Target, a BolA family transcriptional regulator: MEYATRMRRKLTDALAPERLDIQDDSGRHAGHGGAHPEGETHFHVTIVSAAFAGKSRVERQRLVYDLLAQEMAERVHALGLTTLAPEEAR

Starting minibinder, 90 residues: SQREELAAVRRRFGGRVSAFDPAGQAAAEIAMRAYVKIFFRVVAGQLRDAEREGKAPDHPLIRREFQEGYDYMIEKIEEAIWELERRARQ

Here is the predicted structure of the unmutated complex.
Amino acid sequence: MEYATRMRRKLTDALAPERLDIQDDSGRHAGHGGAHPEGETHFHVTIVSAAFAGKSRVERQRLVYDLLAQEMAERVHALGLTTLAPEEAR
Amino acid sequence: SQREELAAVRRRFGGRVSAFDPAGQAAAEIAMRAYVKIFFRVVAGQLRDAEREGKAPDHPLIRREFQEGYDYMIEKIEEAIWELERRARQ
């Protein structure tokens, strides 16, 4: 919960997303490499934001990973991303 | 590999990192682990895009993107360590 809350706040502040969905997938990876007893190690994040308009997939990934670098270093082992501009989410 | 690259980054920044107290060393390690992980995630996406476009992994544009990603990784780690050095002088 702690890491999901931190990520939601950072992403909301930086990207003002029209849609932000943070799915904690850690339960599906219990007992695998990278698992942690307290969870919060595997996420998929879907973000719809005008901030992504005109950016390549790589540029969008870098932007999001830079915002969440501390969480990735501390606990988040795997962070899957779906990054869309509003026109791509129709 | 991610393990090999983390070792290389540790060697590259080791002199500066060793000058910090234990908390600073831990913070520098966090940054290095995060940005090496981020580098490999971005590279994986670039390779998937190249495959979808019919480009070989050694295509000149792919090699340039790889080098740009590596340089970005180094820049971000440098910035993190510089900030830790700045704080240590206060």

The site ran along a helical face of the target, from Arg57 past Tyr65, Asp66, Ala69 and Met72, then through a loop into a strand beginning at Ala78. The binder met it mainly with helix 2, supported by helix 3. Nothing here was measured; every structure and outcome is a prediction. Each variant was compared with the template, the best design up to that point.

The binder with p.Val42Ala was a weaker predicted hit than the template. Val42, on helix 2, had rested against target Tyr65, whereas the alanine variant could not be placed reliably. Removing two methyl groups probably left that ring poorly covered.

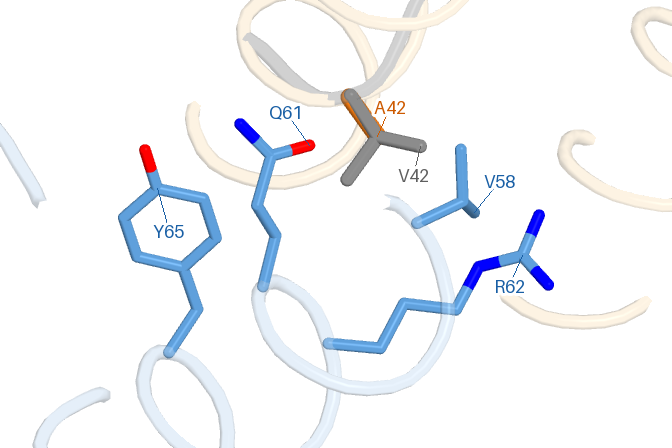
The p.Val42Ala substitution on the template's pose, near target Val58, Gln61, Arg62 and Tyr65, with the old side chain gray, the new one orange and target residues blue. These views use one predicted model apiece and draw its polar contacts as dashes; the discussion ignores those that don't recur across predictions.

With p.Ala34Leu in place, the binder plausibly bound worse, according to the model. Ala34, on helix 2, had sat against target Ala69, and leucine left the binding mode uncertain. Two alanines let helices approach closely, so there may have been no room for more.

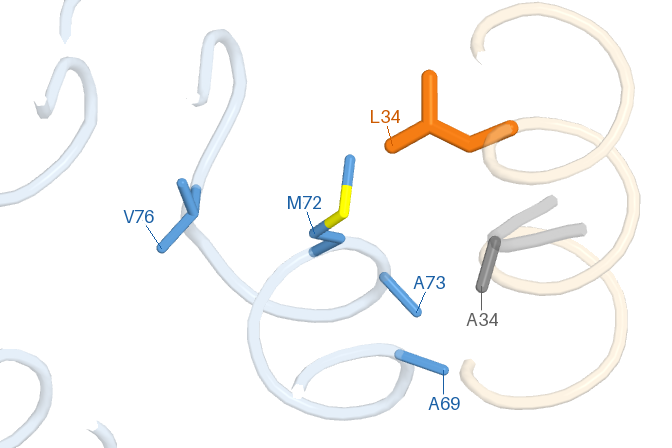
The p.Ala34Leu substitution on the template's pose, with target Ala69, Met72, Ala73 and Val76.

As a result of p.Ile38Phe, predicted affinity decreased. Ile38, on helix 2, had filled a hydrophobic patch formed by target Tyr65, Ala69 and Met72. No dependable complex emerged with phenylalanine, which suggested that shape mattered here as well as hydrophobicity.

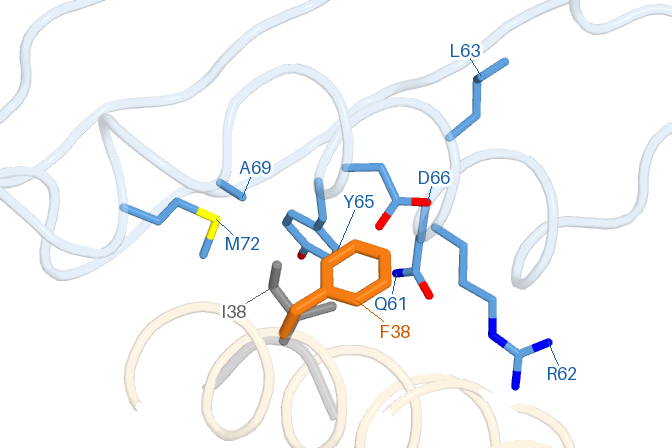
The p.Ile38Phe substitution on the template's pose, among target residues including Tyr65, Ala69 and Met72.

Were the binder to take on p.Ile30Arg, the expected result would be essentially no change in binding. Both side chains only grazed target Ala73 from helix 2, so the position was probably too peripheral for the added charge to matter. The template kept isoleucine.

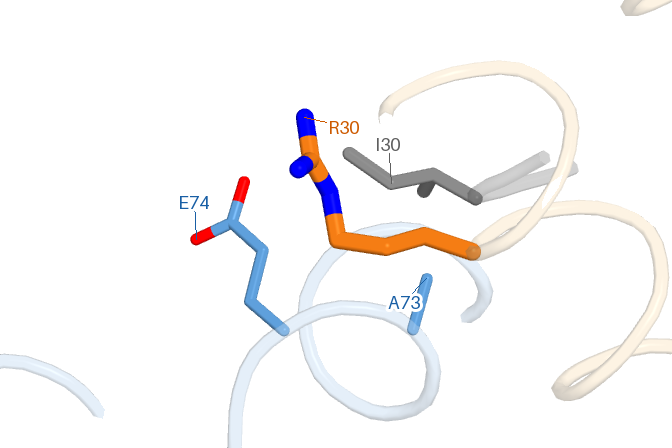
The p.Ile30Arg substitution, with target Ala73 and Glu74.

The variant carrying p.Lys37Glu was modelled as a weaker hit than the template. Lys37, on helix 2, had lain against target Met72 and hydrogen-bonded to the backbone of Met72 and Val76. Glutamate cannot donate hydrogen bonds to carbonyl oxygens, which may explain why the variant found no convincing position.

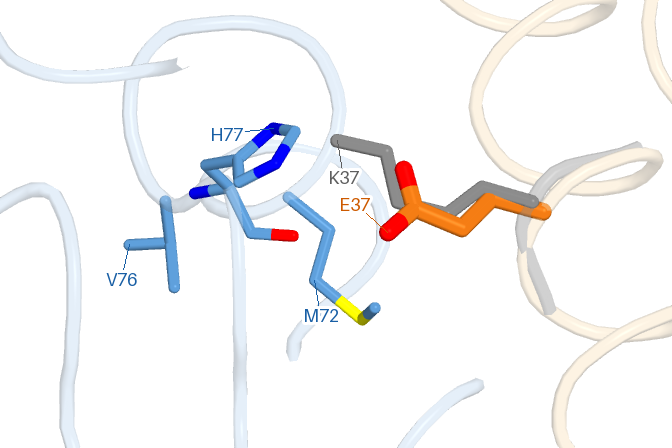
The p.Lys37Glu substitution on the template's pose, with target Met72, Val76 and His77.

With p.Lys76Glu in place, the binder was expected to bind worse. Lys76, on helix 3, had made only marginal contact with target Asp66, yet the variant's placement became unreliable. Bringing a second negative charge near that aspartate probably turned attraction into repulsion.

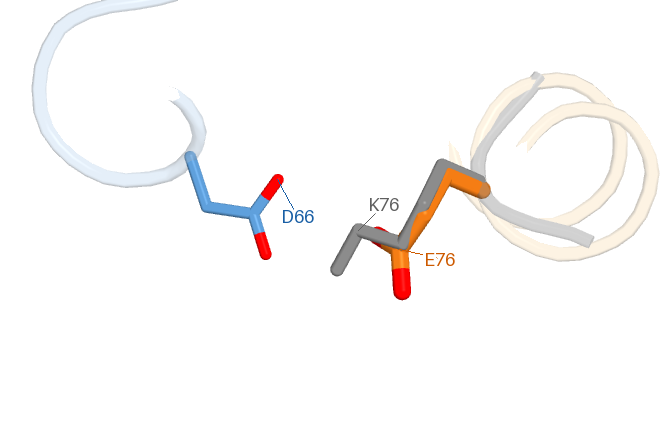
The p.Lys76Glu substitution on the template's pose, with target Asp66.

Following p.Gly69Asp, computed affinity fell. Binder Gly69, on helix 3, had just brushed target Arg62. An aspartate might seem a natural partner for arginine, but no trustworthy arrangement resulted, perhaps because the space left by glycine was needed.

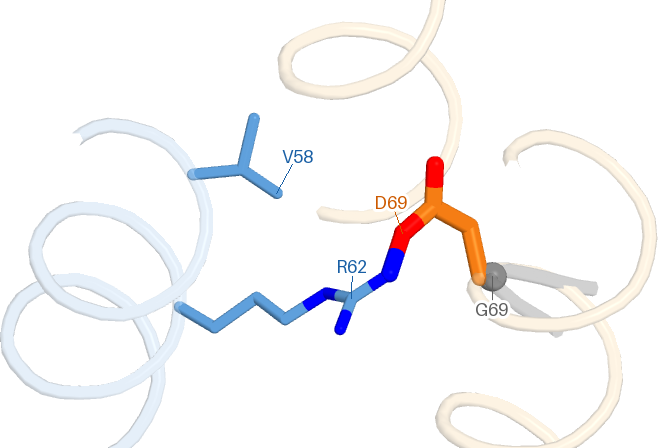
The p.Gly69Asp substitution, with target Val58 and Arg62.

Taking on p.Arg33Phe would, by prediction, weaken binding. Arg33, on helix 2, had only skimmed target Ala73, and the phenylalanine variant had no well-defined fit. So slight a contact did not explain the loss.

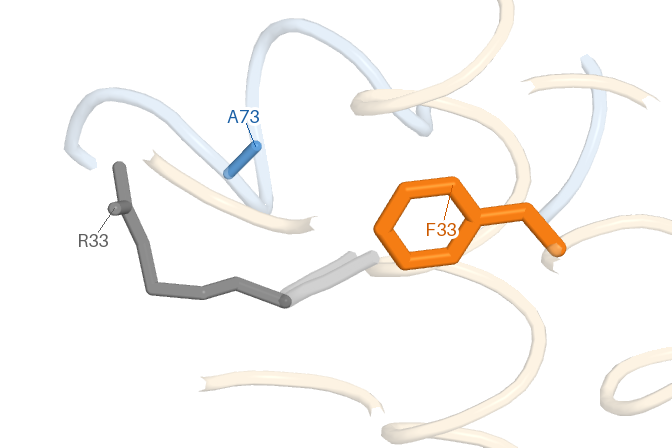
The p.Arg33Phe substitution on the template's pose, with target Ala73.

The binder with p.Gln46Asn came out as a weaker computed hit. Gln46, on helix 2, had been in glancing contact with target Val58, and shortening it by one methylene left the complex in doubt. The amide's reach may have mattered, though the contacts did not show how.

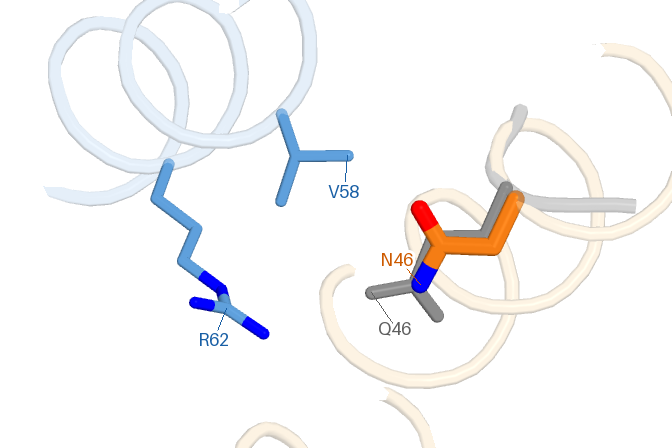
The p.Gln46Asn substitution on the template's pose, with target Val58 and Arg62.

With p.Ile38Trp in place, the model suggested poorer binding. Where isoleucine had nestled among target Tyr65, Ala69 and Met72, tryptophan gave no reliable placement. Both aromatic replacements had now lost ground, consistent with a space suited to a smaller, branched side chain.

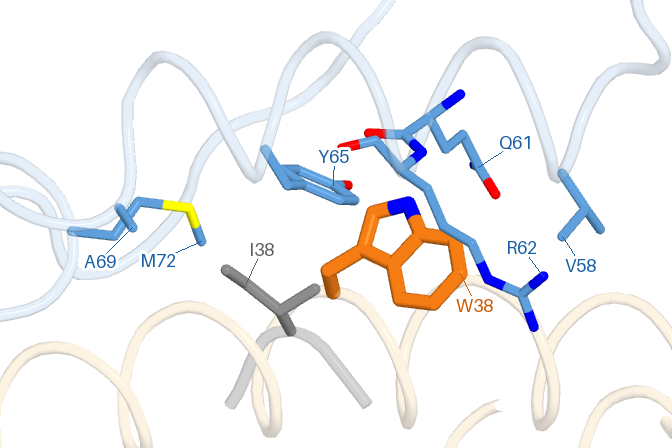
The p.Ile38Trp substitution on the template's pose, among target residues including Tyr65, Ala69 and Met72.

After p.Arg52Leu, predicted affinity held about level. Neither residue at this helix 2 position kept up any contact with the target, which probably made the change in chemistry unimportant. The substitution was not carried forward.

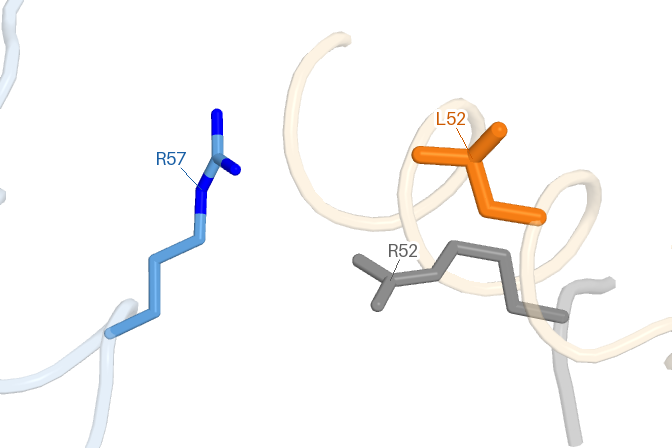
The p.Arg52Leu substitution, with target Arg57.

Were the binder to adopt p.Gln46Trp, the predicted result would be weaker binding. Glutamine's light touch on target Val58 gave way to an uncertain complex. Since a shorter amide and a large ring both fared worse, the position may have needed glutamine's combination of length and polarity.

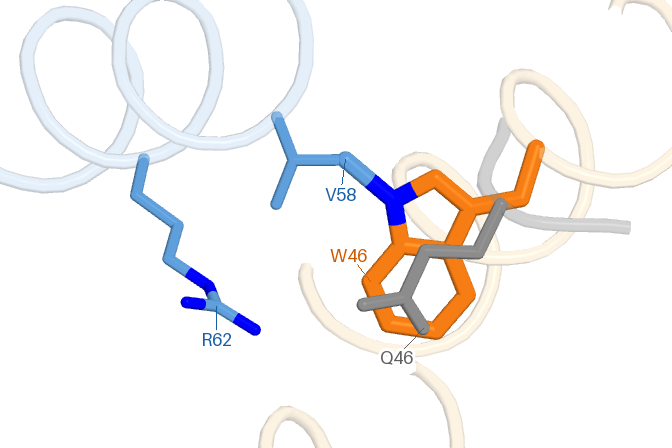
The p.Gln46Trp substitution, with target Val58 and Arg62.

The binder with p.Val42Ile was a far stronger predicted hit than the template, which was still the starting design. Valine had packed only against target Tyr65, while isoleucine also reached Val58 and Gln61. Read alongside the alanine variant, this suggested a hollow that one extra carbon filled more completely. The variant became the template.

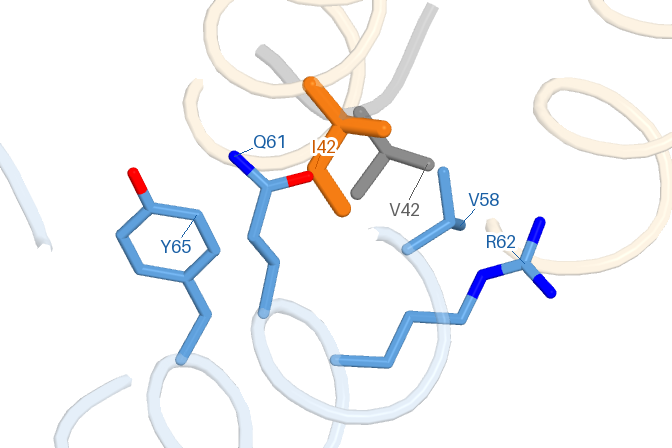
The p.Val42Ile substitution, with target Val58, Gln61, Arg62 and Tyr65.

With p.Arg41Ser added, the binder was predicted to bind better. Arg41, on helix 2, had leaned on target Tyr65 and Ala78. Serine kept the Tyr65 contact, touched target Leu79 and hydrogen-bonded to its backbone. A short hydroxyl side chain may have let the helix settle closer to the strand.

Elsewhere, binder Lys37 gained a hydrogen bond to the backbone of target Glu74, and the backbone of binder Glu68 gained one to target Arg62. Binder Tyr35 stopped packing against target Asp66, and binder Ile42 and Gln46 lost contact with target Val58. The template now carried both Ile42 and Ser41.

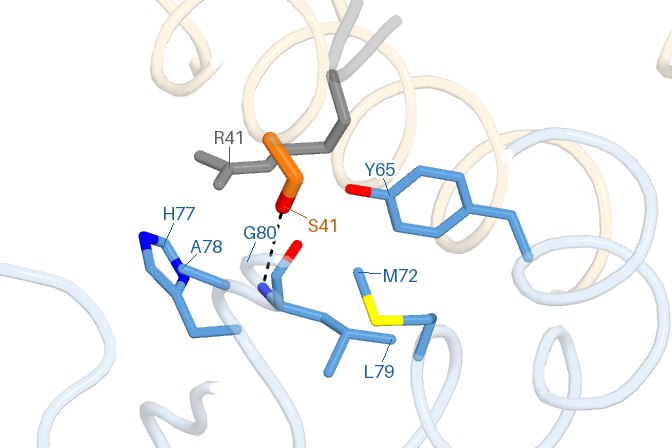
The p.Arg41Ser substitution, among target residues including Tyr65, Ala78 and Leu79.

As a result of p.Gly45Asn, modelled affinity increased greatly. Gly45, on helix 2, had scarcely reached target Arg57. Asparagine hydrogen-bonded to target Gln61, Tyr65 and the backbone of Leu81, and packed against Gln61, Gly80 and Leu81. An amide both donates and accepts hydrogen bonds, which probably suited it to bridging the target's helix and strand.

Binder Gln46 also gained a hydrogen bond to target Gln61, and binder Glu65 met target Val58. The recently gained bonds to target Glu74 and Arg62 disappeared, as did the packing of binder Ser41 against target Leu79. Asn45 joined the template.

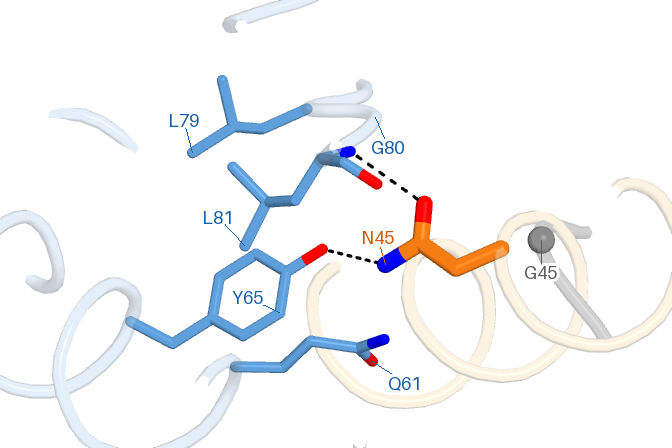
The p.Gly45Asn substitution, with target Gln61, Tyr65, Leu79, Gly80 and Leu81.

Were this template to take on p.Arg48Lys, the expected result would be a large loss of binding. Arg48, on helix 2, had started out near the like charge of target Arg57, but by now it hydrogen-bonded to the backbone of target Leu81. Lysine merely grazed target His44. The charge was unchanged, so arginine's longer reach and multiple hydrogen-bond donors probably made the difference.

The binder also lost the contacts of Asn45 with target Leu81 (its packing), Gln46 with target Gln61, and Glu65 with target Val58. New contacts from binder Ile30, Ala34 and Tyr35 to target Ala73, Ala69 and Asp66, respectively, evidently did not compensate. The template kept arginine.

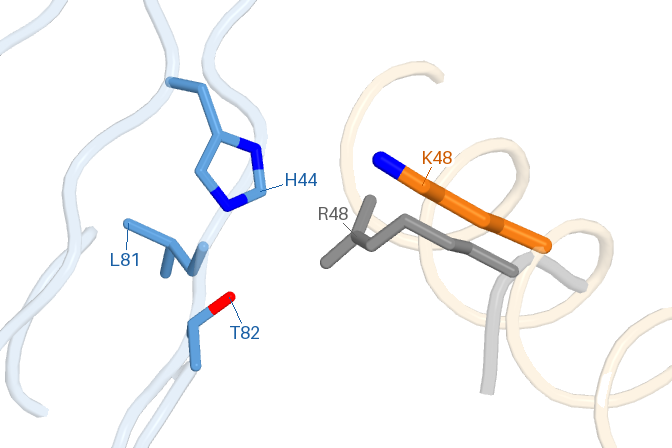
The p.Arg48Lys substitution, with target His44, Leu81 and Thr82.

The best design combined p.Arg41Ser, p.Val42Ile and p.Gly45Asn, and was predicted to bind far better than the start, with a confidently modelled interface.

Its sequence: SQREELAAVRRRFGGRVSAFDPAGQAAAEIAMRAYVKIFFSIVANQLRDAEREGKAPDHPLIRREFQEGYDYMIEKIEEAIWELERRARQ

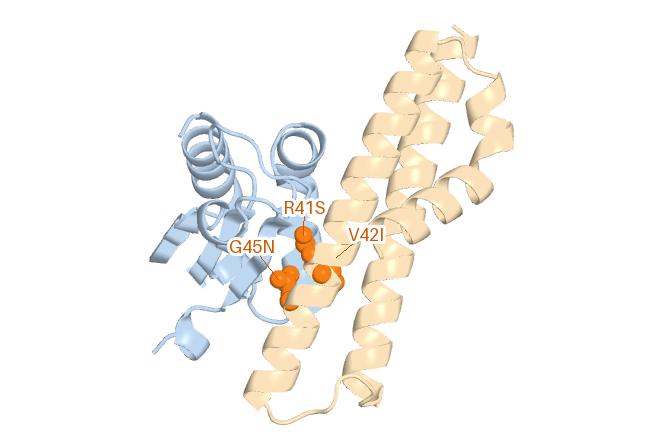
The whole final complex, with the target pale blue, the binder pale orange and the side chains that differ from the start as orange spheres.

Against this target, the predictions favored a helix with closely fitted aliphatic side chains at the centre of the interface: binder Ile38 against target Tyr65 and Met72, and binder Ile42 against the same tyrosine. Beside these they favored hydrogen-bond donors facing the target's backbone, with binder Lys37 reaching target Met72 and Val76, a small Ser41 reaching target Leu79, and Asn45 and Arg48 reaching target Leu81. The amides of binder Asn45 and Gln46 also engaged target Gln61.

Complementary charges surrounded this core in the final model. Binder Asp49, Glu53 and Glu65 paired with target Arg57, binder Glu75 with target Arg62, and binder Lys76 with target Asp66, while binder Tyr72 lay across target Arg62, Tyr65 and Asp66. Of these binder positions, only 76 was varied.

Binder positions 30 and 52 each tolerated the one substitution tried. The predictions disfavored aromatic rings at 33, 38 and 46, leucine at 34, acidic residues at 37, 69 and 76, shorter side chains at 42 and 46, and lysine as a stand-in for arginine at 48.